# Antibody mutations at the surface of a DUF1659 protein

The surface covered by this antibody Fv spanned several strands, a helix and the adjoining loops of a DUF1659 domain-containing protein from Eubacterium. All structures and binding effects described here came from computer prediction, and none from experiment.

Target sequence: MAYERQKLKNELKIYLNYGEEGGKIKKKLKTFGGLSTDEAIATPEAVVRTAKALGTLMDPIISDITNVMYYDNIETA

Starting design: VH: EVQLVESGGGLVKPGGSLRLSCAASGYTLNKYILHWVRQAPGKGLEWIGYIIALADFRHYNEKFKTRFTISVDKAKNSAYLQMNSLRAEDTAVYYCTRFDLKIGALDYWGQGTLVTVSS VL: DIQMTQSPSSLSASVGDRVTITCRASEDINDDLAWYQQKPGKVPKLLIYDADTLQTGVPSRFSGTGSGTDYTLTISSLQPEDVATYFCQQDVNFSLTFGQGTKLEIK

This is the structural model for those sequences.
């Protein structure tokens, strides 16, 4: 095989809703690096549980929880 | 009152290992994120990594992630930085510091512990 | 990763002067910026968070402004006890990045 995709990193994305300020909903995205790139460890349940634990350390309401897997695409010659 | 006290620094030879401790009092580690930051003599601040004790979640600066490991002992309300394969450039004062997610900043710092890596 | 560039690297000013220190991010950090003061021989101390909010107990002569990529720390009337190195720090992705520091001295 001349090309491979290697997992580089996995990021947890937590979307936070701070309620209305000036007639607009104030939202922020908080990104936490360091999720396992092994999907058997970083399961949907593990990701959501981690995000909810982090949410107890913050004031705003969590509106969305996502993760983003990053890949290197490499030529193996 | 919130206090963070580092210990375990000292002189170590290149290639050696050292484990730093950070004892927290006045709050529980489960309520905040704990970061390790270092400062080489006369230099700026360099972020090493953090642990979220509540979630057992760790993240490291890529520079350190193969050699350094952060852990916690919740019963002792303490965090640790395990440093392996130490080099001369790892000579620095090492701080543990508390990150408050509500404000997005490091609001309490320990006094630091000096690590010197020298032959 | 997001790089933080402080300007100037060092400066000298007189007691009573208005001092400004700038911090530029390599990309938009959406006001997720903090300023720290490190007096000689001391540990860093939080001054400002969220770009413009003073930490409790910080004198009102300190203020922060800016948005997007450009942020400024201002000392409205320099005092002798403000001799320190000042650092900015972003936390957008919690892979924290500090500026290189600005060393402030009194003439």
């Amino acid at each position: 095989m001349a090309y491979e995709r290697q997992k580089l990193k996995n990021e947890l994305k937590i979307y936070l809703n701070y309620g209305e300020e000036g007639g607009k909903i104030k939202k922020k995205l908080k990104t936490f690096g360091g999720l396992s790139t092994d999907e058997a460890i970083a399961t949907p349940e593990a990701v959501v549980r981690t995000a909810k634990a982090l949410g107890t350390l913050m004031d705003p309401i969590i509106s969305d929880i996502t993760n983003v897997m990053y890949y290197d695409n490499i030529e193996t010659a | 009152e919130v206090q963070l006290v580092e210990s375990g620094g000292g002189l170590v030879k290149p290639g050696g290992s050292l484990r730093l401790s950070c004892a927290a009092s006045g709050y529980t580690l489960n309520k905040y994120i704990l970061h390790w930051v270092r400062q080489a003599p006369g230099k700026g601040l360099e972020w090493i990594g953090y642990i979220i004790a509540l979630a057992d979640f760790r993240h490291y600066n890529e520079k350190f992630k193969t050699r350094f490991t952060i852990s916690v002992d919740k019963a002792k309300n303490s965090a640790y930085l395990q440093m392996n394969s130490l080099r001369a450039e790892d000579t620095a004062v090492y701080y543990c510091t508390r990150f408050d997610l509500k404000i997005g900043a490091l609001d309490y710092w320990g006094q630091g512990t000096l690590v010197t890596v020298s032959s | 990763d997001i790089q933080m560039t402080q300007s100037p690297s060092s400066l000298s000013a007189s007691v009573g002067d208005r001092v400004t220190i700038t911090c530029r991010a390599s990309e938009d950090i959406n006001d997720d910026l903090a300023w720290y003061q490190q007096k000689p021989g001391k540990v860093p101390k939080l001054l400002i968070y969220d770009a413009d909010t003073l930490q409790t107990g910080v004198p009102s002569r300190f203020s922060g402004t800016g948005s997007g990529t450009d942020y400024t720390l201002t000392i409205s009337s320099l005092q002798p006890e403000d001799v320190a190195t000042y650092f900015c720090q972003q936390d957008v992705n919690f892979s924290l990045t500090f500026g290189q520091g600005t060393k402030l001295e009194i003439k």

HC and LC mark the binder's heavy and light chains, each numbered sequentially rather than by an antibody scheme. Each step was made on, and compared with, the best design so far, called the reference.

## The HC loops facing the helix and strand

The first step combined HC I52M and L101E. HC Ile52 had rested against target Phe32 and Leu54, and HC Leu101 against target Phe32, Leu57 and Met58. The variant ranked lower and was dropped. It could not be placed reliably on the target. Burying a charge in this hydrophobic patch was a plausible cause, though neither mutation was tested alone.

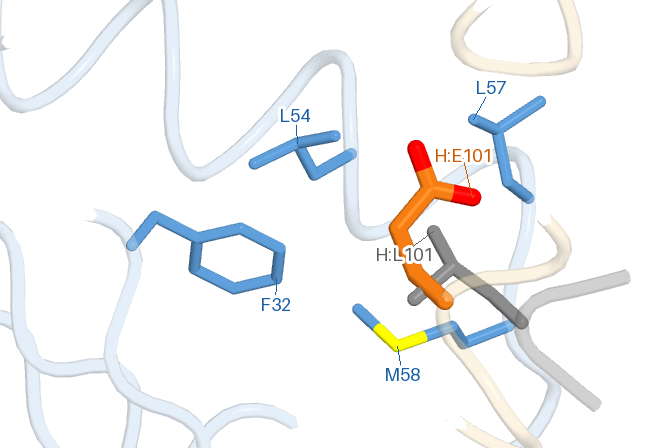
HC L101E, with the old side chain in gray, the new one in orange, and target Phe32, Leu54, Leu57 and Met58 in blue. The close-ups each come from a single predicted structure, whose polar contacts are dashed; the description keeps to bonds found in a majority of the models.

HC G104D changed a CDR-H3 glycine that had made no consistent contact. The design was predicted to bind more tightly and became the reference. The aspartate formed salt bridges with target Lys28 and Lys30, suggesting that these lysines had room for another acidic partner besides LC Asp32.

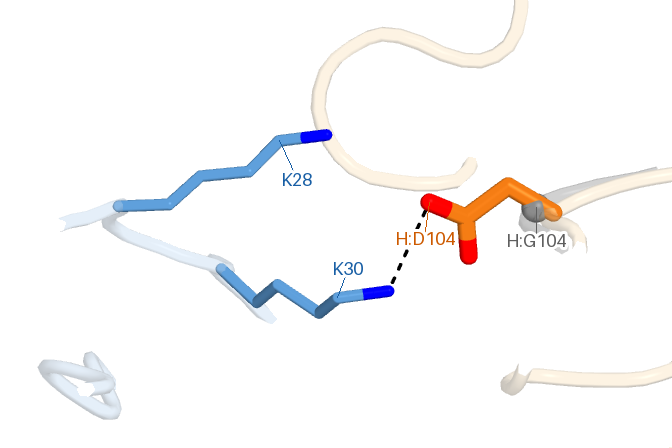
HC G104D with target Lys28 and Lys30.

Next came HC L54Y and R58T. The leucine had lain against target Ala53 and Leu57, while the arginine only grazed target Gly33 and Gly34. Predicted binding was weaker. The threonine stayed peripheral and LC Asn93 gained a hydrogen bond to target Thr31, but the tyrosine kept only target Ala53. Its ring may have fitted the helix less well.

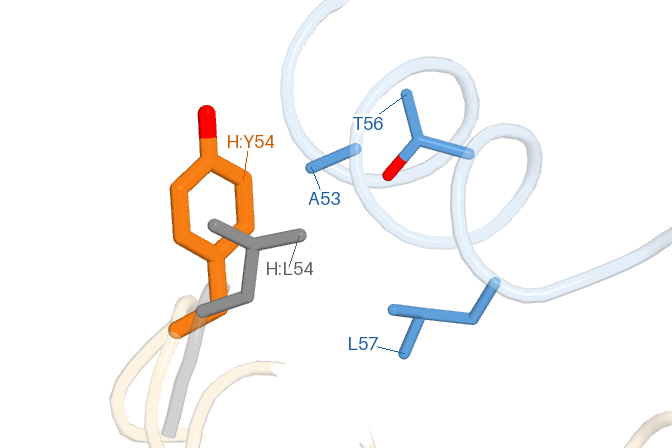
HC L54Y beside target Ala53, Thr56 and Leu57.

HC I52R replaced the isoleucine that sat against target Phe32 and Leu54. This variant ranked far lower. No dependable binding arrangement emerged, probably because a long, charged side chain was ill suited to such nonpolar neighbours.

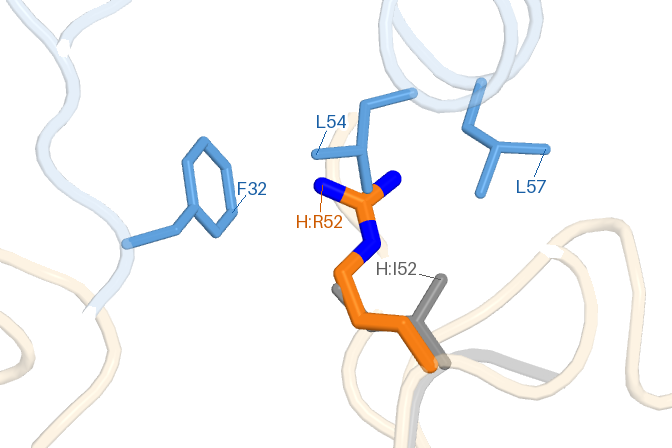
HC I52R laid onto the earlier design's pose, with target Phe32, Leu54 and Leu57.

## CDR-H1 and the helix edge

In CDR-H1, HC Y32F was paired with I33V. The tyrosine had brushed target Leu57, and the isoleucine had no regular partner. The ranking was about the same, so the reference stayed. Neither new residue held a contact, and LC Phe94 slipped off target Lys30. Both mutated positions seemed to contribute little.

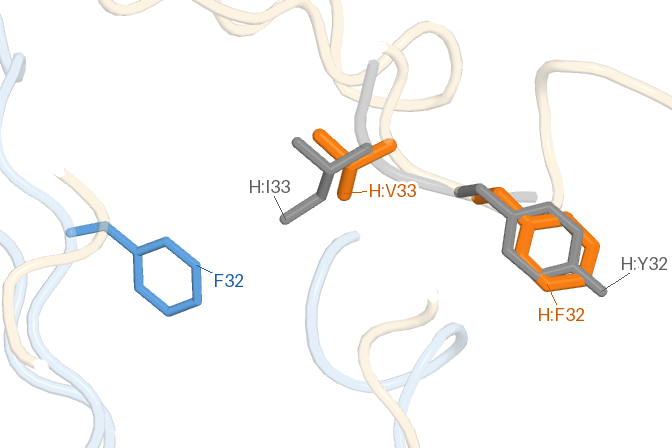
HC Y32F and I33V with target Phe32.

The following step joined HC L54K and A55K with LC V92Q. HC Leu54 had covered target Ala53 and Leu57, HC Ala55 had just reached target Thr50 and Ala53, and LC Val92 had no lasting contact. The combination was predicted to bind worse.

HC Lys54 kept target Ala53 and hydrogen-bonded to Thr56, HC Lys55 leaned on target Thr50 and Ala53, and LC Gln92 skimmed target Thr31. LC Asp50 gained a salt bridge to target Lys28, while LC Phe94 left target Lys30. As with tyrosine, HC position 54 lost target Leu57, which may have outweighed the gains.

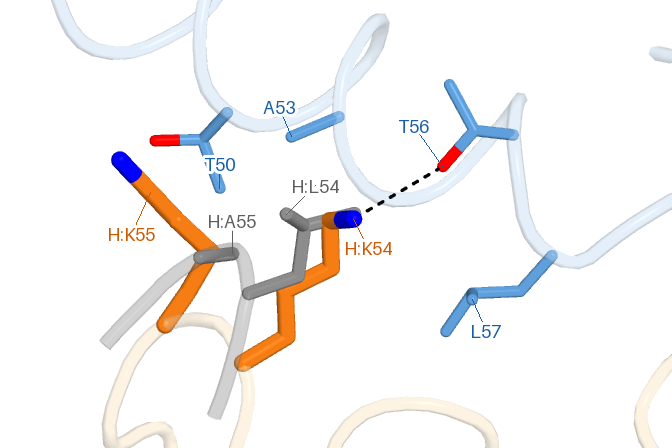
HC L54K and A55K with target Thr50, Ala53, Thr56 and Leu57.

## CDR-H3 and CDR-L3

HC K102Y exchanged a lysine that had lain against target Asp59 and formed a salt bridge with it. The result ranked lower. Tyrosine touched target Met58 and Asp59, but that packing apparently could not make up for the lost charge pair.

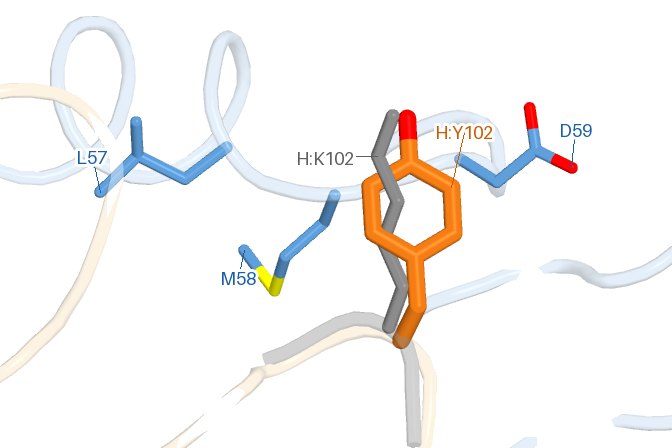
HC K102Y near target Leu57, Met58 and Asp59.

LC F94L shrank a side chain that had contacted target Lys30 and Phe32. Predicted binding hardly changed, and the mutation was not kept. Leucine retained only target Phe32, so the aromatic ring looked dispensable.

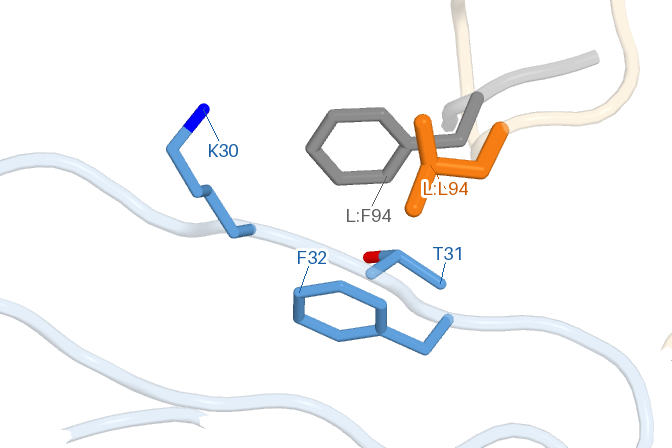
LC F94L with target Lys30, Thr31 and Phe32.

HC D104A took the carboxylate from the residue bridging target Lys28 and Lys30. The design was predicted to bind more weakly. Alanine made only glancing contact with target Lys30, supporting the idea that the earlier gain came from charge rather than simply from replacing glycine.

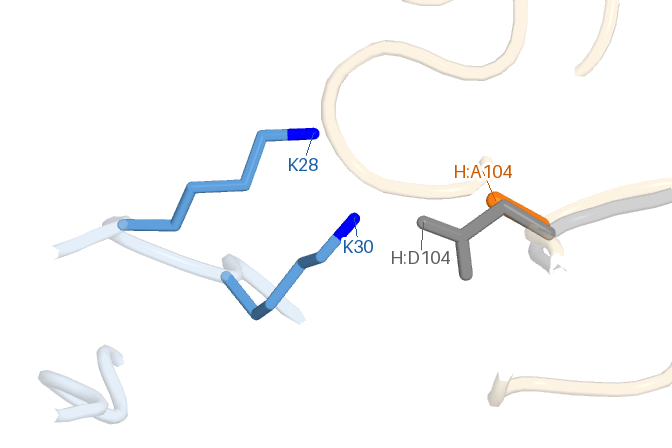
HC D104A beside target Lys28 and Lys30.

HC L101F enlarged a leucine that had nestled against target Phe32, Leu57 and Met58, with a backbone hydrogen bond to target Lys30. It ranked below the reference. The ring kept the hydrophobic partners, but the hydrogen bond disappeared and HC Lys102 lost its packing against target Asp59. The extra bulk probably nudged the loop out of place.

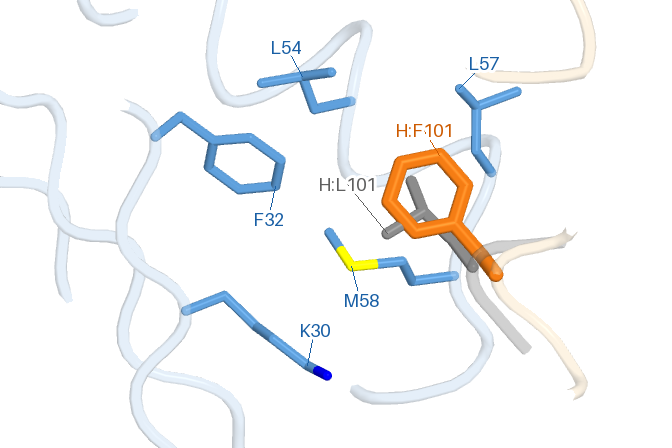
HC L101F among target Lys30, Phe32, Leu54, Leu57 and Met58.

## Around the target's glycine pair

HC Y50F, F57S and R58F were made together. HC Phe57 had spread across target Phe32, Gly33, Gly34, Leu35 and Thr50. HC Tyr50 had lightly touched target Phe32 and Gly33, and HC Arg58 the two glycines. Binding was predicted to be worse.

The binder shifted, with HC Ser57 scarcely reaching target Thr50 and HC Phe58 grazing target Gly34. HC Phe50, Ile33 and Ala55 settled against target Phe32, Leu54 and Thr50, respectively, and HC His59 hydrogen-bonded to the target Gly33 backbone. However, HC Asp104 lost its bridge to target Lys28, and HC Lys102 and LC Phe94 no longer packed against target Asp59 and Lys30, respectively. The rearrangement likely cost more than it returned.

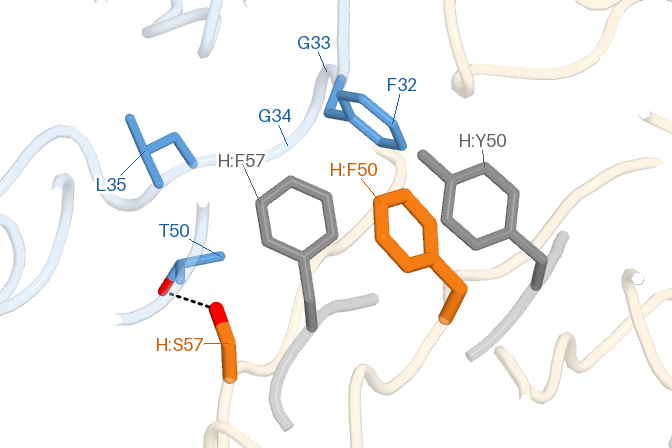
HC F57S and Y50F with target Phe32, Gly33, Gly34, Leu35 and Thr50.

HC F57L and LC F94S replaced two phenylalanines, the first spanning target Phe32 through Leu35 plus Thr50, the second touching target Lys30 and Phe32. This design ranked far higher and became the reference. HC Leu57 rested on target Gly34 and Leu35, and LC Ser94 on target Thr31 and Phe32. HC Tyr50 gained a hydrogen bond to the target Gly33 backbone, while LC Asn93 eased off target Thr31. Smaller side chains may have let the strand seat better, although neither mutation could be credited alone.

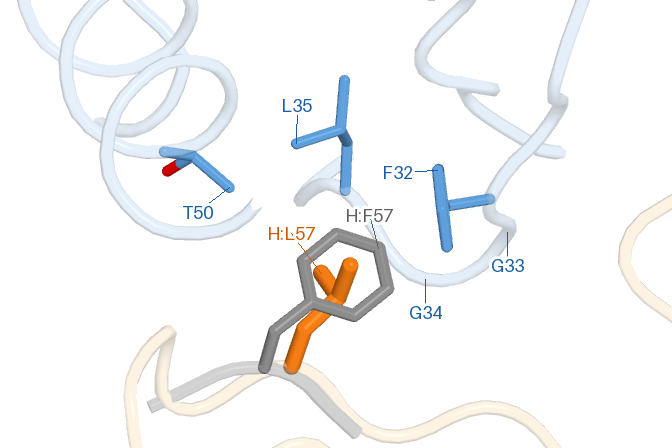
HC F57L beside target Phe32, Gly33, Gly34, Leu35 and Thr50.

## The rim of the interface

HC A55V came with LC N30D and N93S. The old residues had made only faint contacts: HC Ala55 with target Thr50 and Leu54, LC Asn30 with target Lys28, and LC Asn93 with target Thr31. Tighter binding was predicted, and all three mutations entered the reference.

HC Val55 packed against target Thr50, and LC Asp30 against target Lys28, with a backbone hydrogen bond as well. LC Ser93 remained marginal, and HC Asp104 gave up its bridge to target Lys28. Firmer contact at both edges plausibly explained the shared gain.

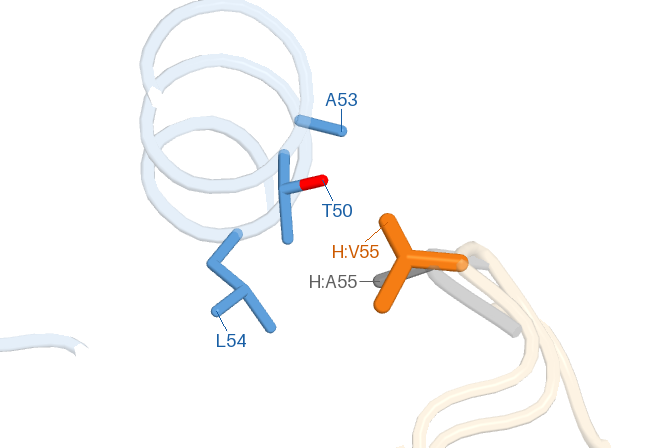
HC A55V with target Thr50, Ala53 and Leu54.

HC N30D and I33V altered residues that had grazed target Leu57 and Phe32, respectively. The variant ranked about level with the reference and was set aside. The aspartate still brushed target Leu57, and the valine held no contact. HC Leu101 gained a backbone hydrogen bond to target Lys30 but lost target Met58, perhaps an even trade.

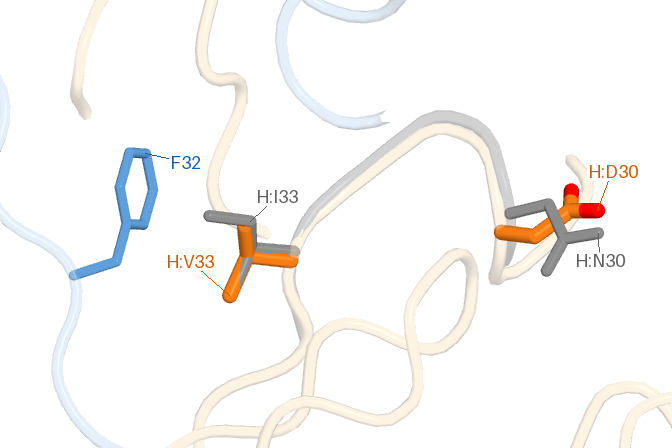
HC N30D and I33V with target Phe32.

HC N30D was then made alone, at the asparagine skimming target Leu57. Predicted binding was essentially unchanged, and the reference stood. Aspartate made the same slight contact, presumably too peripheral for its charge to matter.

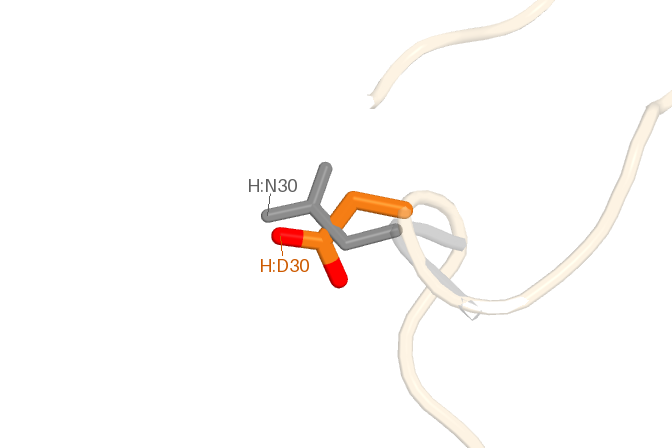
HC N30D, with no target residue close enough to be drawn.

## The interface as a whole

The best design carried HC A55V, F57L and G104D with LC N30D, N93S and F94S. It ranked far higher than the start, and its interface was predicted with confidence.

Final design: VH: EVQLVESGGGLVKPGGSLRLSCAASGYTLNKYILHWVRQAPGKGLEWIGYIIALVDLRHYNEKFKTRFTISVDKAKNSAYLQMNSLRAEDTAVYYCTRFDLKIDALDYWGQGTLVTVSS VL: DIQMTQSPSSLSASVGDRVTITCRASEDIDDDLAWYQQKPGKVPKLLIYDADTLQTGVPSRFSGTGSGTDYTLTISSLQPEDVATYFCQQDVSSSLTFGQGTKLEIK

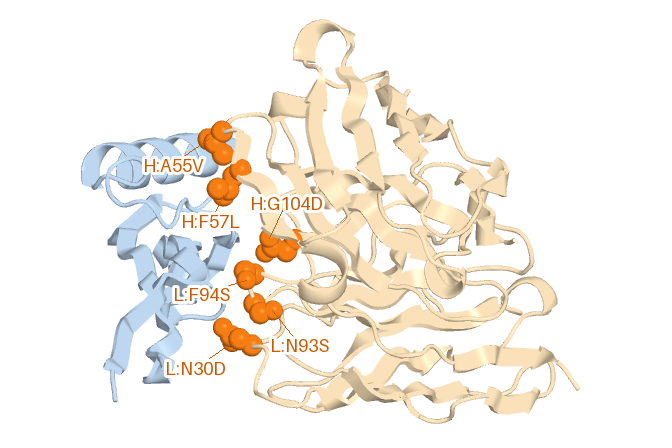
The final complex, with the target in pale blue, the binder in pale orange and side chains that differ from the start as orange spheres.

The predictions favored an aliphatic centre, with HC Ile52, Leu54 and Leu101 covering target Phe32, Ala53, Leu54, Leu57 and Met58. Around it they favored complementary charges: HC Lys102 for target Asp59, HC Asp104 for target Lys30, and LC Asp30 and Asp32 near target Lys28.

Compact residues did well in combination at HC Val55, HC Leu57 and LC Ser94. In the final model, that serine hydrogen-bonded to target Glu11, and HC Tyr50 to the target Gly33 backbone. The predictions argued against putting charges or bulky rings in the aliphatic centre, and against removing the charge from HC Lys102 or Asp104.